Shaping a nanobody against an MmcQ/YjbR family protein

How does a binder grip a surface where oily side chains lie beside charged ones and exposed backbone? It has to cover the nonpolar parts while leaving the polar groups either a hydrogen-bond partner or access to water. That is the problem at this site on an MmcQ/YjbR family DNA-binding protein from Geodermatophilaceae, and the binder is a 117-residue nanobody. Every structure and binding verdict here comes from computation rather than experiment.

Target sequence: MDVDAAAAAALALPGVTEADHHGRRSFRVGGGKVLATVPADGVLNVLVGEDLAHAVSAQPGVELLWWGQKLSGVRVELALVDAALLDELLQDAWARRAPAALRRPEP

Starting nanobody: QLQLVESGGGLVQAGGSMRLSCAASGSISGQLMGWHRQAPGKQRELVAAIFRSITIYDDSVKGRFTISRDNTKNTVYLQMNSLKVEDTAVYYCARFNLTPTSIDYYWGQGTQVTVSS

Here is the predicted structure of the unmutated complex.
Amino acid sequence: MDVDAAAAAALALPGVTEADHHGRRSFRVGGGKVLATVPADGVLNVLVGEDLAHAVSAQPGVELLWWGQKLSGVRVELALVDAALLDELLQDAWARRAPAALRRPEP
Amino acid sequence: QLQLVESGGGLVQAGGSMRLSCAASGSISGQLMGWHRQAPGKQRELVAAIFRSITIYDDSVKGRFTISRDNTKNTVYLQMNSLKVEDTAVYYCARFNLTPTSIDYYWGQGTQVTVSS
Repeated sequence: MDVDAAAAAALALPGVTEADHHGRRSFRVGGGKVLATVPADGVLNVLVGEDLAHAVSAQPGVELLWWGQKLSGVRVELALVDAALLDELLQDAWARRAPAALRRPEP
Repeated sequence: QLQLVESGGGLVQAGGSMRLSCAASGSISGQLMGWHRQAPGKQRELVAAIFRSITIYDDSVKGRFTISRDNTKNTVYLQMNSLKVEDTAVYYCARFNLTPTSIDYYWGQGTQVTVSS
């Protein structure tokens, strides 16, 4: 799939919006917490939990994403990844951030 | 106009079980739905939410409560097991509309749950 299809999958999740991140596309829950970014053409970083990242790291188009020494999720090659797997990854990243978004203080 | 009607509340002994229902007047398919509760003197707080097959629980209810839905009946359920006195509250069904800066809720009228020791 291409980046626009991946973006549509992310934006279908509740409260997900797209914003610029240093000239690249990013996807956020509730306007704050980043769940995914586009670091390069045809590539998506998805900020899933460590257990899921390890469980899927052998799948086509998936590799571990490191920010320094911290495992931060997976790097996804969109031309290679299974579409159902990408949906699972995006849903996990969303589900890990949704509790904080749902608990935001009301004015 | 969407309407949410809660039912199934009442009095239950600690350790007991209860199932709440939330009947919607329109389709809930593809909607983020959930339950909040408000104990006396406290703010309304999230209990559980559901979007498609994804469920979210407050830590205080994980392992004891289960949220589910039936899209053909436009109904959301909250199965509450191992009830504690601390679970005493008015339980509200809601549709959530997350925005970048806030949450817009569409609330039901609430149903009282009272857990006696």

Numbering is sequential along each chain, with no antibody scheme applied. At the start, the binder's CDR1 and CDR2 loops meet target Pro14 and the stretch from Gln91 to Arg103. Its CDR3 loop reaches target Pro14, Gly15, Thr17 and the tail around Arg104.

1. Is swapping binder Ile103 to Val and Asp104 to Tyr bad news for binding? Result: No, predicted binding rises. Ile103 rests against target Leu102, whereas Val103 lies against target Arg104. Asp104 has no lasting partner, but Tyr104 meets target Pro107, and aromatic rings generally sit well on proline. Binder Leu46 and Leu98 also pick up target Arg103 and Ala101 respectively, and the backbone of binder Thr101 hydrogen-bonds to target Arg104. Neither swap can be credited alone, and both pass into the current lead.

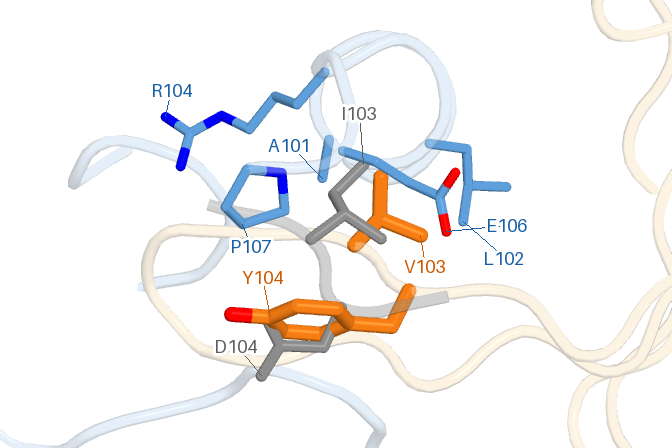
Binder Ile103 to Val and Asp104 to Tyr, with old side chains in gray, new ones in orange, and target residues including Leu102, Arg104 and Pro107 in blue. In every panel, a dashed line is a polar contact in that particular model; the text goes by what most predictions agree on, which may be fewer bonds.

2. Does swapping binder Ile56 to Val, Phe96 to Tyr and Ser102 to Gly weaken the interaction? Result: No, the modelled interaction tightens greatly. Val56 keeps target Pro99 and trades target Trp94 for Ala95. Tyr96 covers target Leu102 as Phe does, while Gly102 gives up serine's packing on target Pro107. Binder Leu32 gains target Leu102, and binder Leu46 gains target Pro99. Binder Pro100 and Thr101 lose their backbone hydrogen bonds to target Arg104, but binder Tyr105 now bonds to that residue's backbone. Glycine may let the loop resettle, though no swap is isolated. All three carry forward.

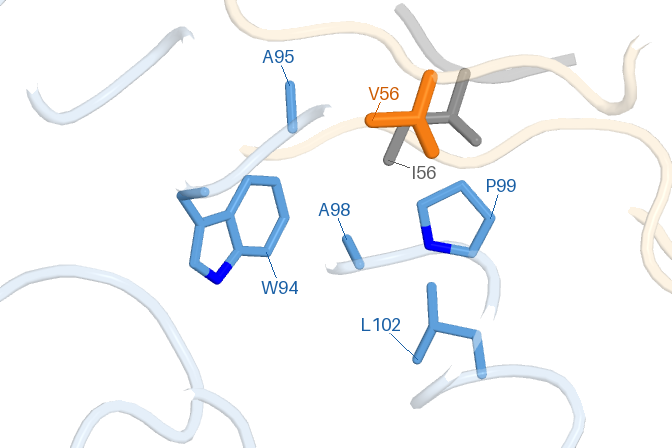
Binder Ile56 to Val beside target Trp94, Ala95 and Pro99.

3. Which way does binding move with binder Ile54 to Tyr and Tyr105 to His? Result: Downward, as predicted binding deteriorates. Ile54 touches target Gln91 and Trp94, but Tyr54 keeps only Gln91. His105 hydrogen-bonds to target Glu106 yet lacks tyrosine's bonds to the backbone of target Leu102 and Arg104. Binder Val103 also slips off target Arg104. Either swap could be responsible, and neither is kept.

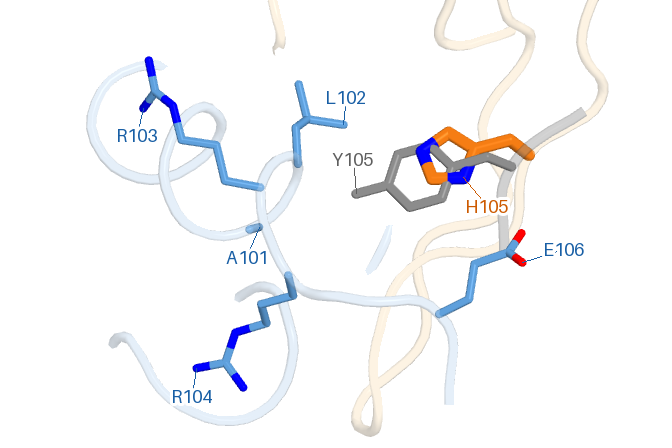
Binder Tyr105 to His beside target Leu102, Arg104 and Glu106.

4. Is the variant with binder Val56 to Thr worse at binding than the current lead? Result: Yes, it is predicted to be far worse. Val56 nestles against target Ala95 and Pro99. With Thr, the nanobody docks differently, and this residue lies against target Ala55 and Ala58, hydrogen-bonding to the former's backbone. Threonine is close to valine in shape, so its hydroxyl probably suits the original nonpolar patch poorly. Val56 stays.

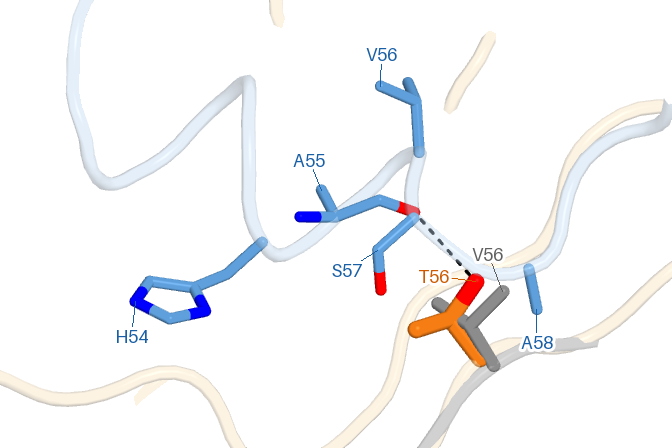
Binder Val56 to Thr near target Ala55 and Ala58, with the earlier binder laid onto the variant's pose.

5. Frankly, is binder Ile54 to Lys bad news? Result: Yes, predicted binding suffers. Lysine still lies along target Gln91 and reaches Ala95, but it loses isoleucine's contact with target Trp94. A flexible chain with a charged tip seems a poorer cover for that ring than a branched hydrocarbon. The current lead stands.

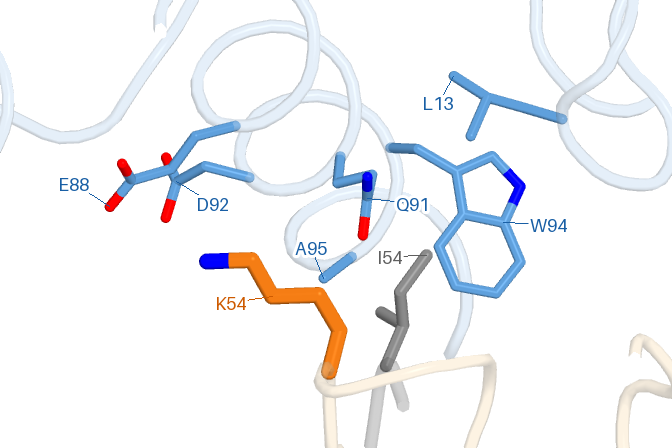
Binder Ile54 to Lys beside target Gln91, Trp94 and Ala95.

6. Does binder Thr101 to Gln weaken the interaction? Result: No, the computed interaction is essentially unaffected. Both side chains only graze target Pro107, so there appears to be little to gain or lose by exchanging these polar groups. Thr101 is retained.

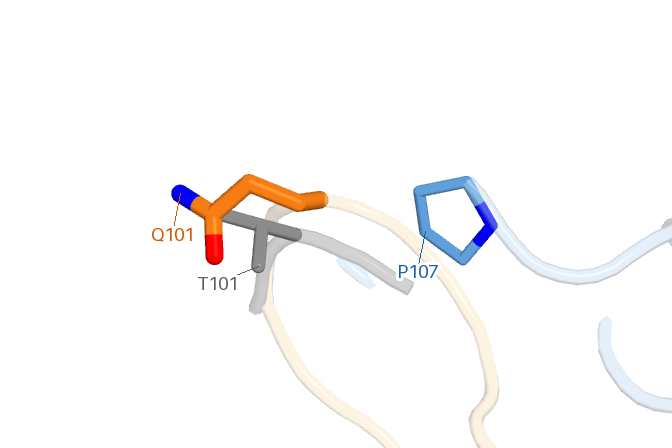
Binder Thr101 to Gln near target Pro107.

7. In which direction do binder Ile54 to Tyr and Tyr105 to Gln take binding? Result: Steeply downward, by prediction. Tyr54 packs against and hydrogen-bonds to target Gln91 but leaves Trp94. Gln105 merely brushes target Leu102, Arg104 and Glu106, all hydrogen-bond partners of the tyrosine. Binder Tyr104 gains target Glu106, while binder Leu32 loses target Leu102. Variant 3 shares Tyr54, so the steeper fall suggests that Gln replaces Tyr105 even less well than His. Both swaps are dropped.

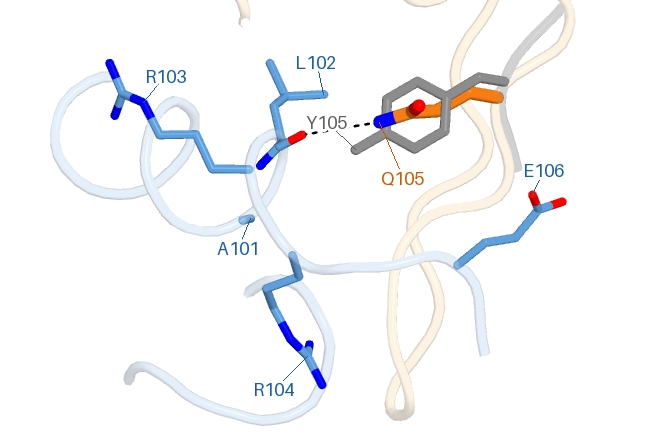
Binder Tyr105 to Gln beside target Leu102, Arg104 and Glu106.

8. Is the variant with binder Thr55 to Leu, Asp58 to Gln and Tyr105 to Leu worse than the current lead? Result: Yes, its predicted binding is far worse. The nanobody cannot be placed reliably, so there are no new contacts to interpret. In the current lead, Thr55 hardly meets target Ala95, Asp58 forms a salt bridge with target Arg103, and Tyr105 bonds to the target's backbone. Removing both the charge and the tyrosine hydroxyl is plausibly costly, but blame cannot be divided. None of the swaps is kept.

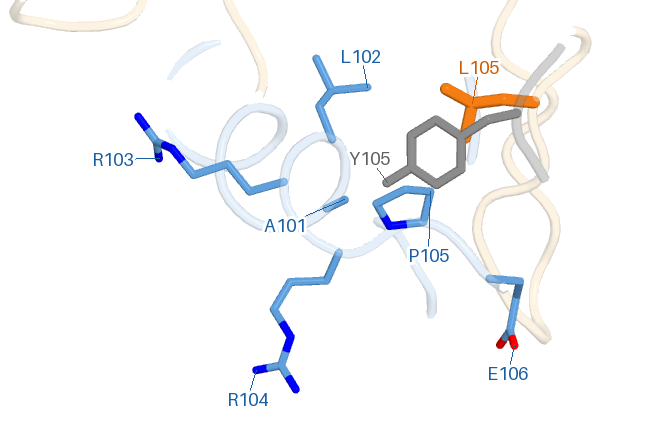
Binder Tyr105 to Leu with target Ala101 through Glu106.

9. Does binder Tyr105 to Trp spell bad news for binding? Result: Yes, predicted binding suffers badly. Tryptophan still leans on target Glu106, but the hydrogen bonds with target Leu102, Arg104 and Glu106 vanish, and binder Leu32 parts from target Leu102. This lone swap suggests that an aromatic ring is not enough, and that tyrosine's shape and hydroxyl suit this stretch of backbone. Tyr105 stays.

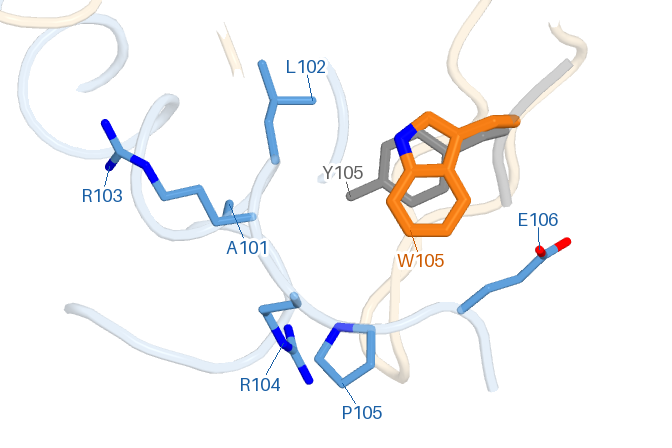
Binder Tyr105 to Trp beside target Leu102, Arg104 and Glu106.

10. Do binder Val56 to Ile, Val103 to Asp and Tyr105 to Phe weaken the interaction? Result: Yes, the modelled interaction weakens. Ile56 keeps target Pro99 and returns from Ala95 to Trp94. Asp103 adds a salt bridge with target Arg104, and binder Trp107 engages target Glu106. Phe105, lacking a hydroxyl, rests on target Leu102 without tyrosine's hydrogen bonds. Binder Leu32, Leu98 and Tyr104 lose target Leu102, Ala101 and Pro107 respectively. The gains apparently fail to cover the losses, and the current lead is unchanged.

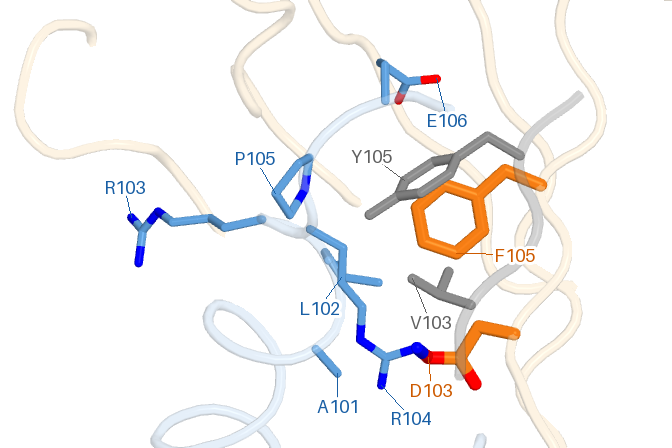
Binder Tyr105 to Phe and Val103 to Asp near target Leu102, Arg104 and Glu106.

11. Where does binding go with binder Leu98 to Glu and Tyr104 to Ile? Result: Sharply downward in the prediction. No trustworthy docking arrangement emerges. In the current lead, Leu98 touches target Gly15 and Ala101, and Tyr104 covers target Pro107. Putting a carboxylate against that uncharged patch may be costly, as may losing the ring on proline, but the effects cannot be separated. Neither swap carries forward.

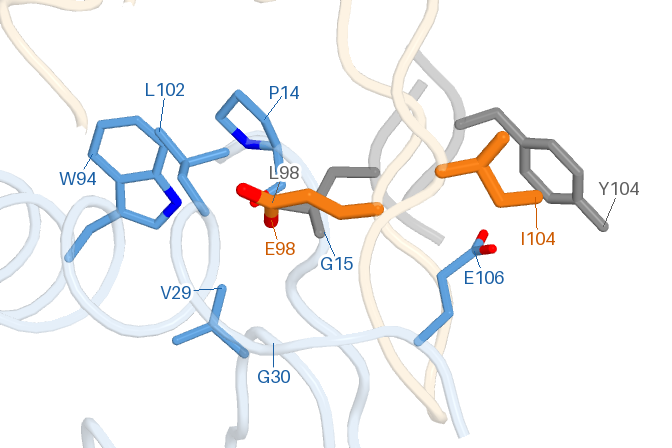
Binder Leu98 to Glu and Tyr104 to Ile with target Pro14, Gly15, Leu102 and Glu106.

12. Is the variant with binder Leu98 to Ile worse at binding than the current lead? Result: No, it is predicted to be better. Isoleucine keeps target Gly15 and shifts from target Ala101 to Leu102. Binder Pro100 leaves target Thr17 and regains its backbone hydrogen bond to target Arg104, and binder Thr101 settles on target Pro107. Binder Val103 exchanges packing on target Arg104 for a backbone-to-backbone hydrogen bond with target Pro105. Branching nearer the main chain seems to reseat the loop while keeping the position nonpolar. Ile98 joins the current lead.

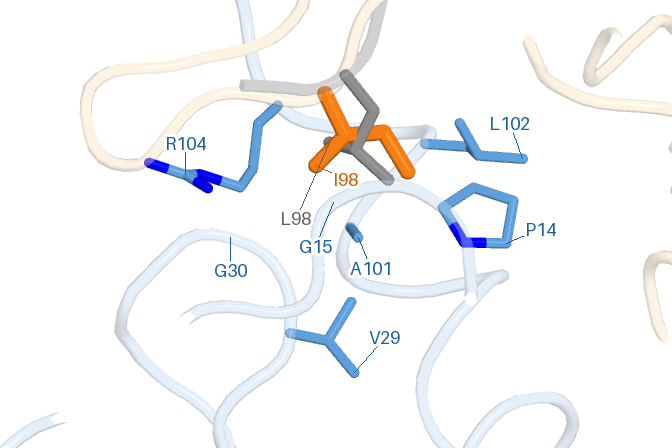
Binder Leu98 to Ile beside target Gly15, Ala101 and Leu102.

13. Are binder Tyr96 to Trp, Thr99 to Ile and Thr101 to Tyr bad news? Result: Yes, computed binding suffers heavily. Trp96 stays on target Leu102. Ile99 loses threonine's backbone hydrogen bond to target Arg104 and only skims it and target Gly30, while Tyr101 leaves target Pro107 without finding a steady partner. The added bulk may disturb the loop, but no single swap is shown to be the cause. All are discarded.

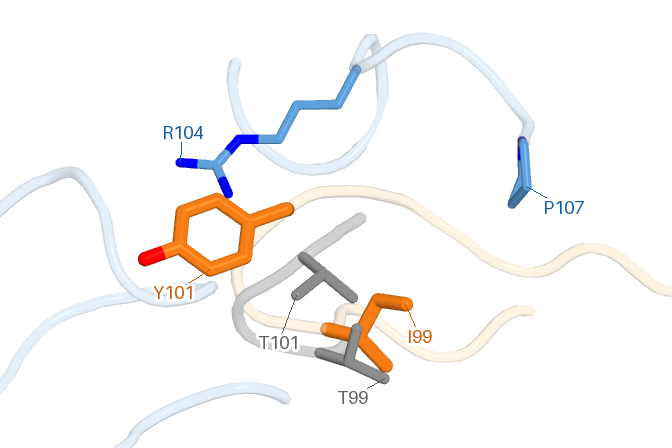
Binder Thr101 to Tyr and Thr99 to Ile near target Arg104 and Pro107.

14. Does swapping binder Leu32 to Phe and Val103 to Leu weaken the interaction? Result: Yes, the predicted interaction is much weaker. Phe32 meets target Pro14, Trp94 and Leu102, just as leucine does. Leu103 moves onto target Leu102 and loses the backbone bond with target Pro105. Binder Ile98, Pro100 and Thr101 let go of target Leu102, Arg104 and Pro107 respectively, although binder Pro100 regains target Thr17 and binder Trp107 engages target Glu106. Larger side chains may crowd target Leu102 and displace the loop. The current lead stands.

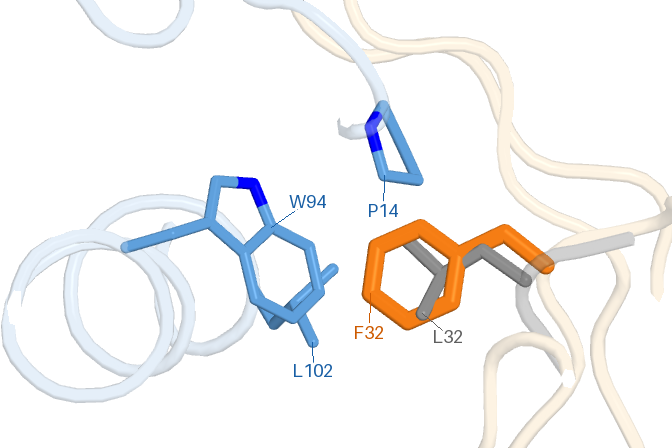
Binder Leu32 to Phe beside target Pro14, Trp94 and Leu102.

15. Which way, if any, does binder Thr99 to Leu move binding? Result: Neither way, as predicted binding is about the same. The backbone hydrogen bond to target Arg104 goes, and leucine makes only glancing contact with target Gly30, Arg104 and Pro107. That bond therefore looks dispensable, and its loss alone is unlikely to explain variant 13. Thr99 is retained.

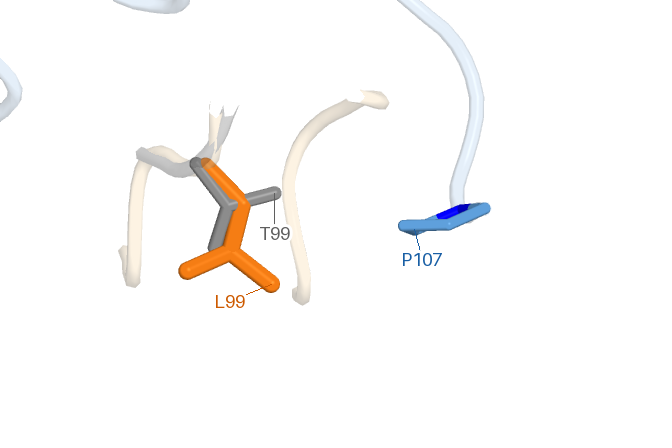
Binder Thr99 to Leu near target Pro107.

16. Is the variant with binder Gly102 to Ile and Tyr105 to His worse than the current lead? Result: Yes, it is expected to bind less well. Ile102 rests on target Pro107, which glycine scarcely reaches. His105 hydrogen-bonds to target Glu106 and the backbone of target Leu102 but misses that of Arg104. Binder Leu32, Pro100 and Thr101 lose their respective holds on target Leu102, Arg104 and Pro107. A stiffer loop or histidine's shorter reach could account for this. Neither swap is kept.

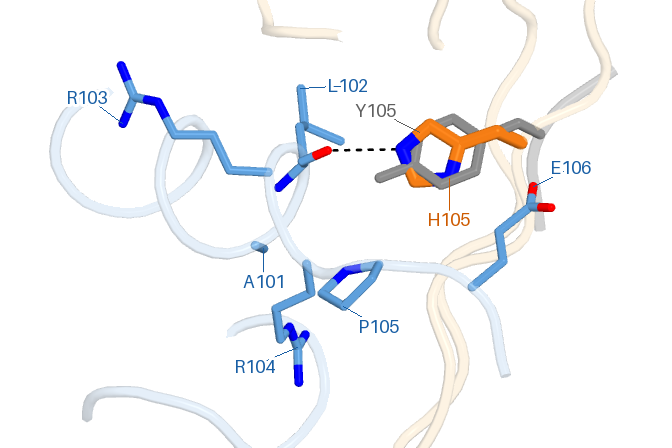
Binder Tyr105 to His with target Ala101 through Glu106.

17. Plainly put, is binder Ile54 to Arg bad news for binding? Result: Yes, predicted binding suffers. Arginine forms a salt bridge with target Glu88, hydrogen-bonds to its backbone, and lies along target Gln91 and Asp92. Like Lys and Tyr here, however, it leaves target Trp94, although binder Phe51 now touches that ring. Polar contacts that compete with water probably do not repay the loss of isoleucine's fit. Ile54 stays.

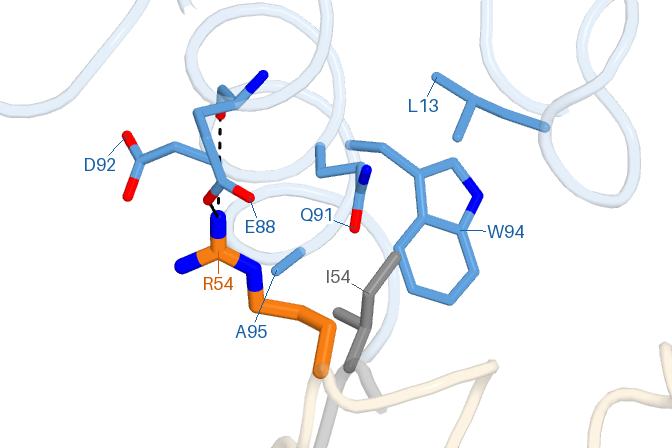
Binder Ile54 to Arg beside target Glu88, Gln91, Asp92 and Trp94.

The best design overall is variant 12, which has a confidently modelled interface and is predicted to bind far better than the start. It carries Ile56 to Val, Phe96 to Tyr, Leu98 to Ile, Ser102 to Gly, Ile103 to Val and Asp104 to Tyr.

Final nanobody: QLQLVESGGGLVQAGGSMRLSCAASGSISGQLMGWHRQAPGKQRELVAAIFRSITVYDDSVKGRFTISRDNTKNTVYLQMNSLKVEDTAVYYCARYNITPTGVYYYWGQGTQVTVSS

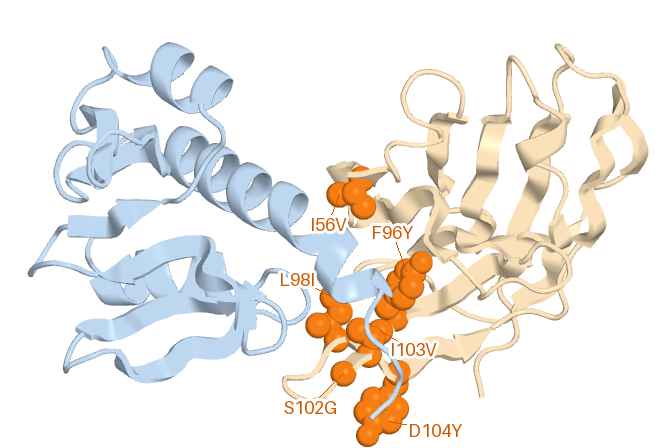
The whole final complex, with the target in pale blue, the binder in pale orange, and side chains that differ from the start as orange spheres.

So what does this target want from a binder? The predictions favor compact, branched hydrocarbons on its nonpolar face: binder Ile54 on target Gln91 and Trp94, binder Val56 on target Ala95 and Pro99, and binder Ile98 on target Gly15 and Leu102. Binder Leu32, Leu46 and Tyr96 complete the cluster around target Leu102.

Along the tail, they favor binder Tyr105 hydrogen-bonding to the backbone of target Leu102 and Arg104, and every variant that replaces it fares worse. Binder Asp58 pairing with target Arg103, binder Tyr104 on target Pro107, and the small binder residues Gly102 and Val103 also belong to the favored design, though the evidence for them comes only from combined swaps. Binder positions 99 and 101 tolerate Leu and Gln respectively.

The predictions argue against positive charge at binder position 54, a hydroxyl at 56 and tryptophan at 105. Less certainly, they disfavor an acid at binder position 98 and extra bulk around target Leu102. In these models, a new salt bridge is no assurance of better binding when existing packing or hydrogen bonds are given up with it.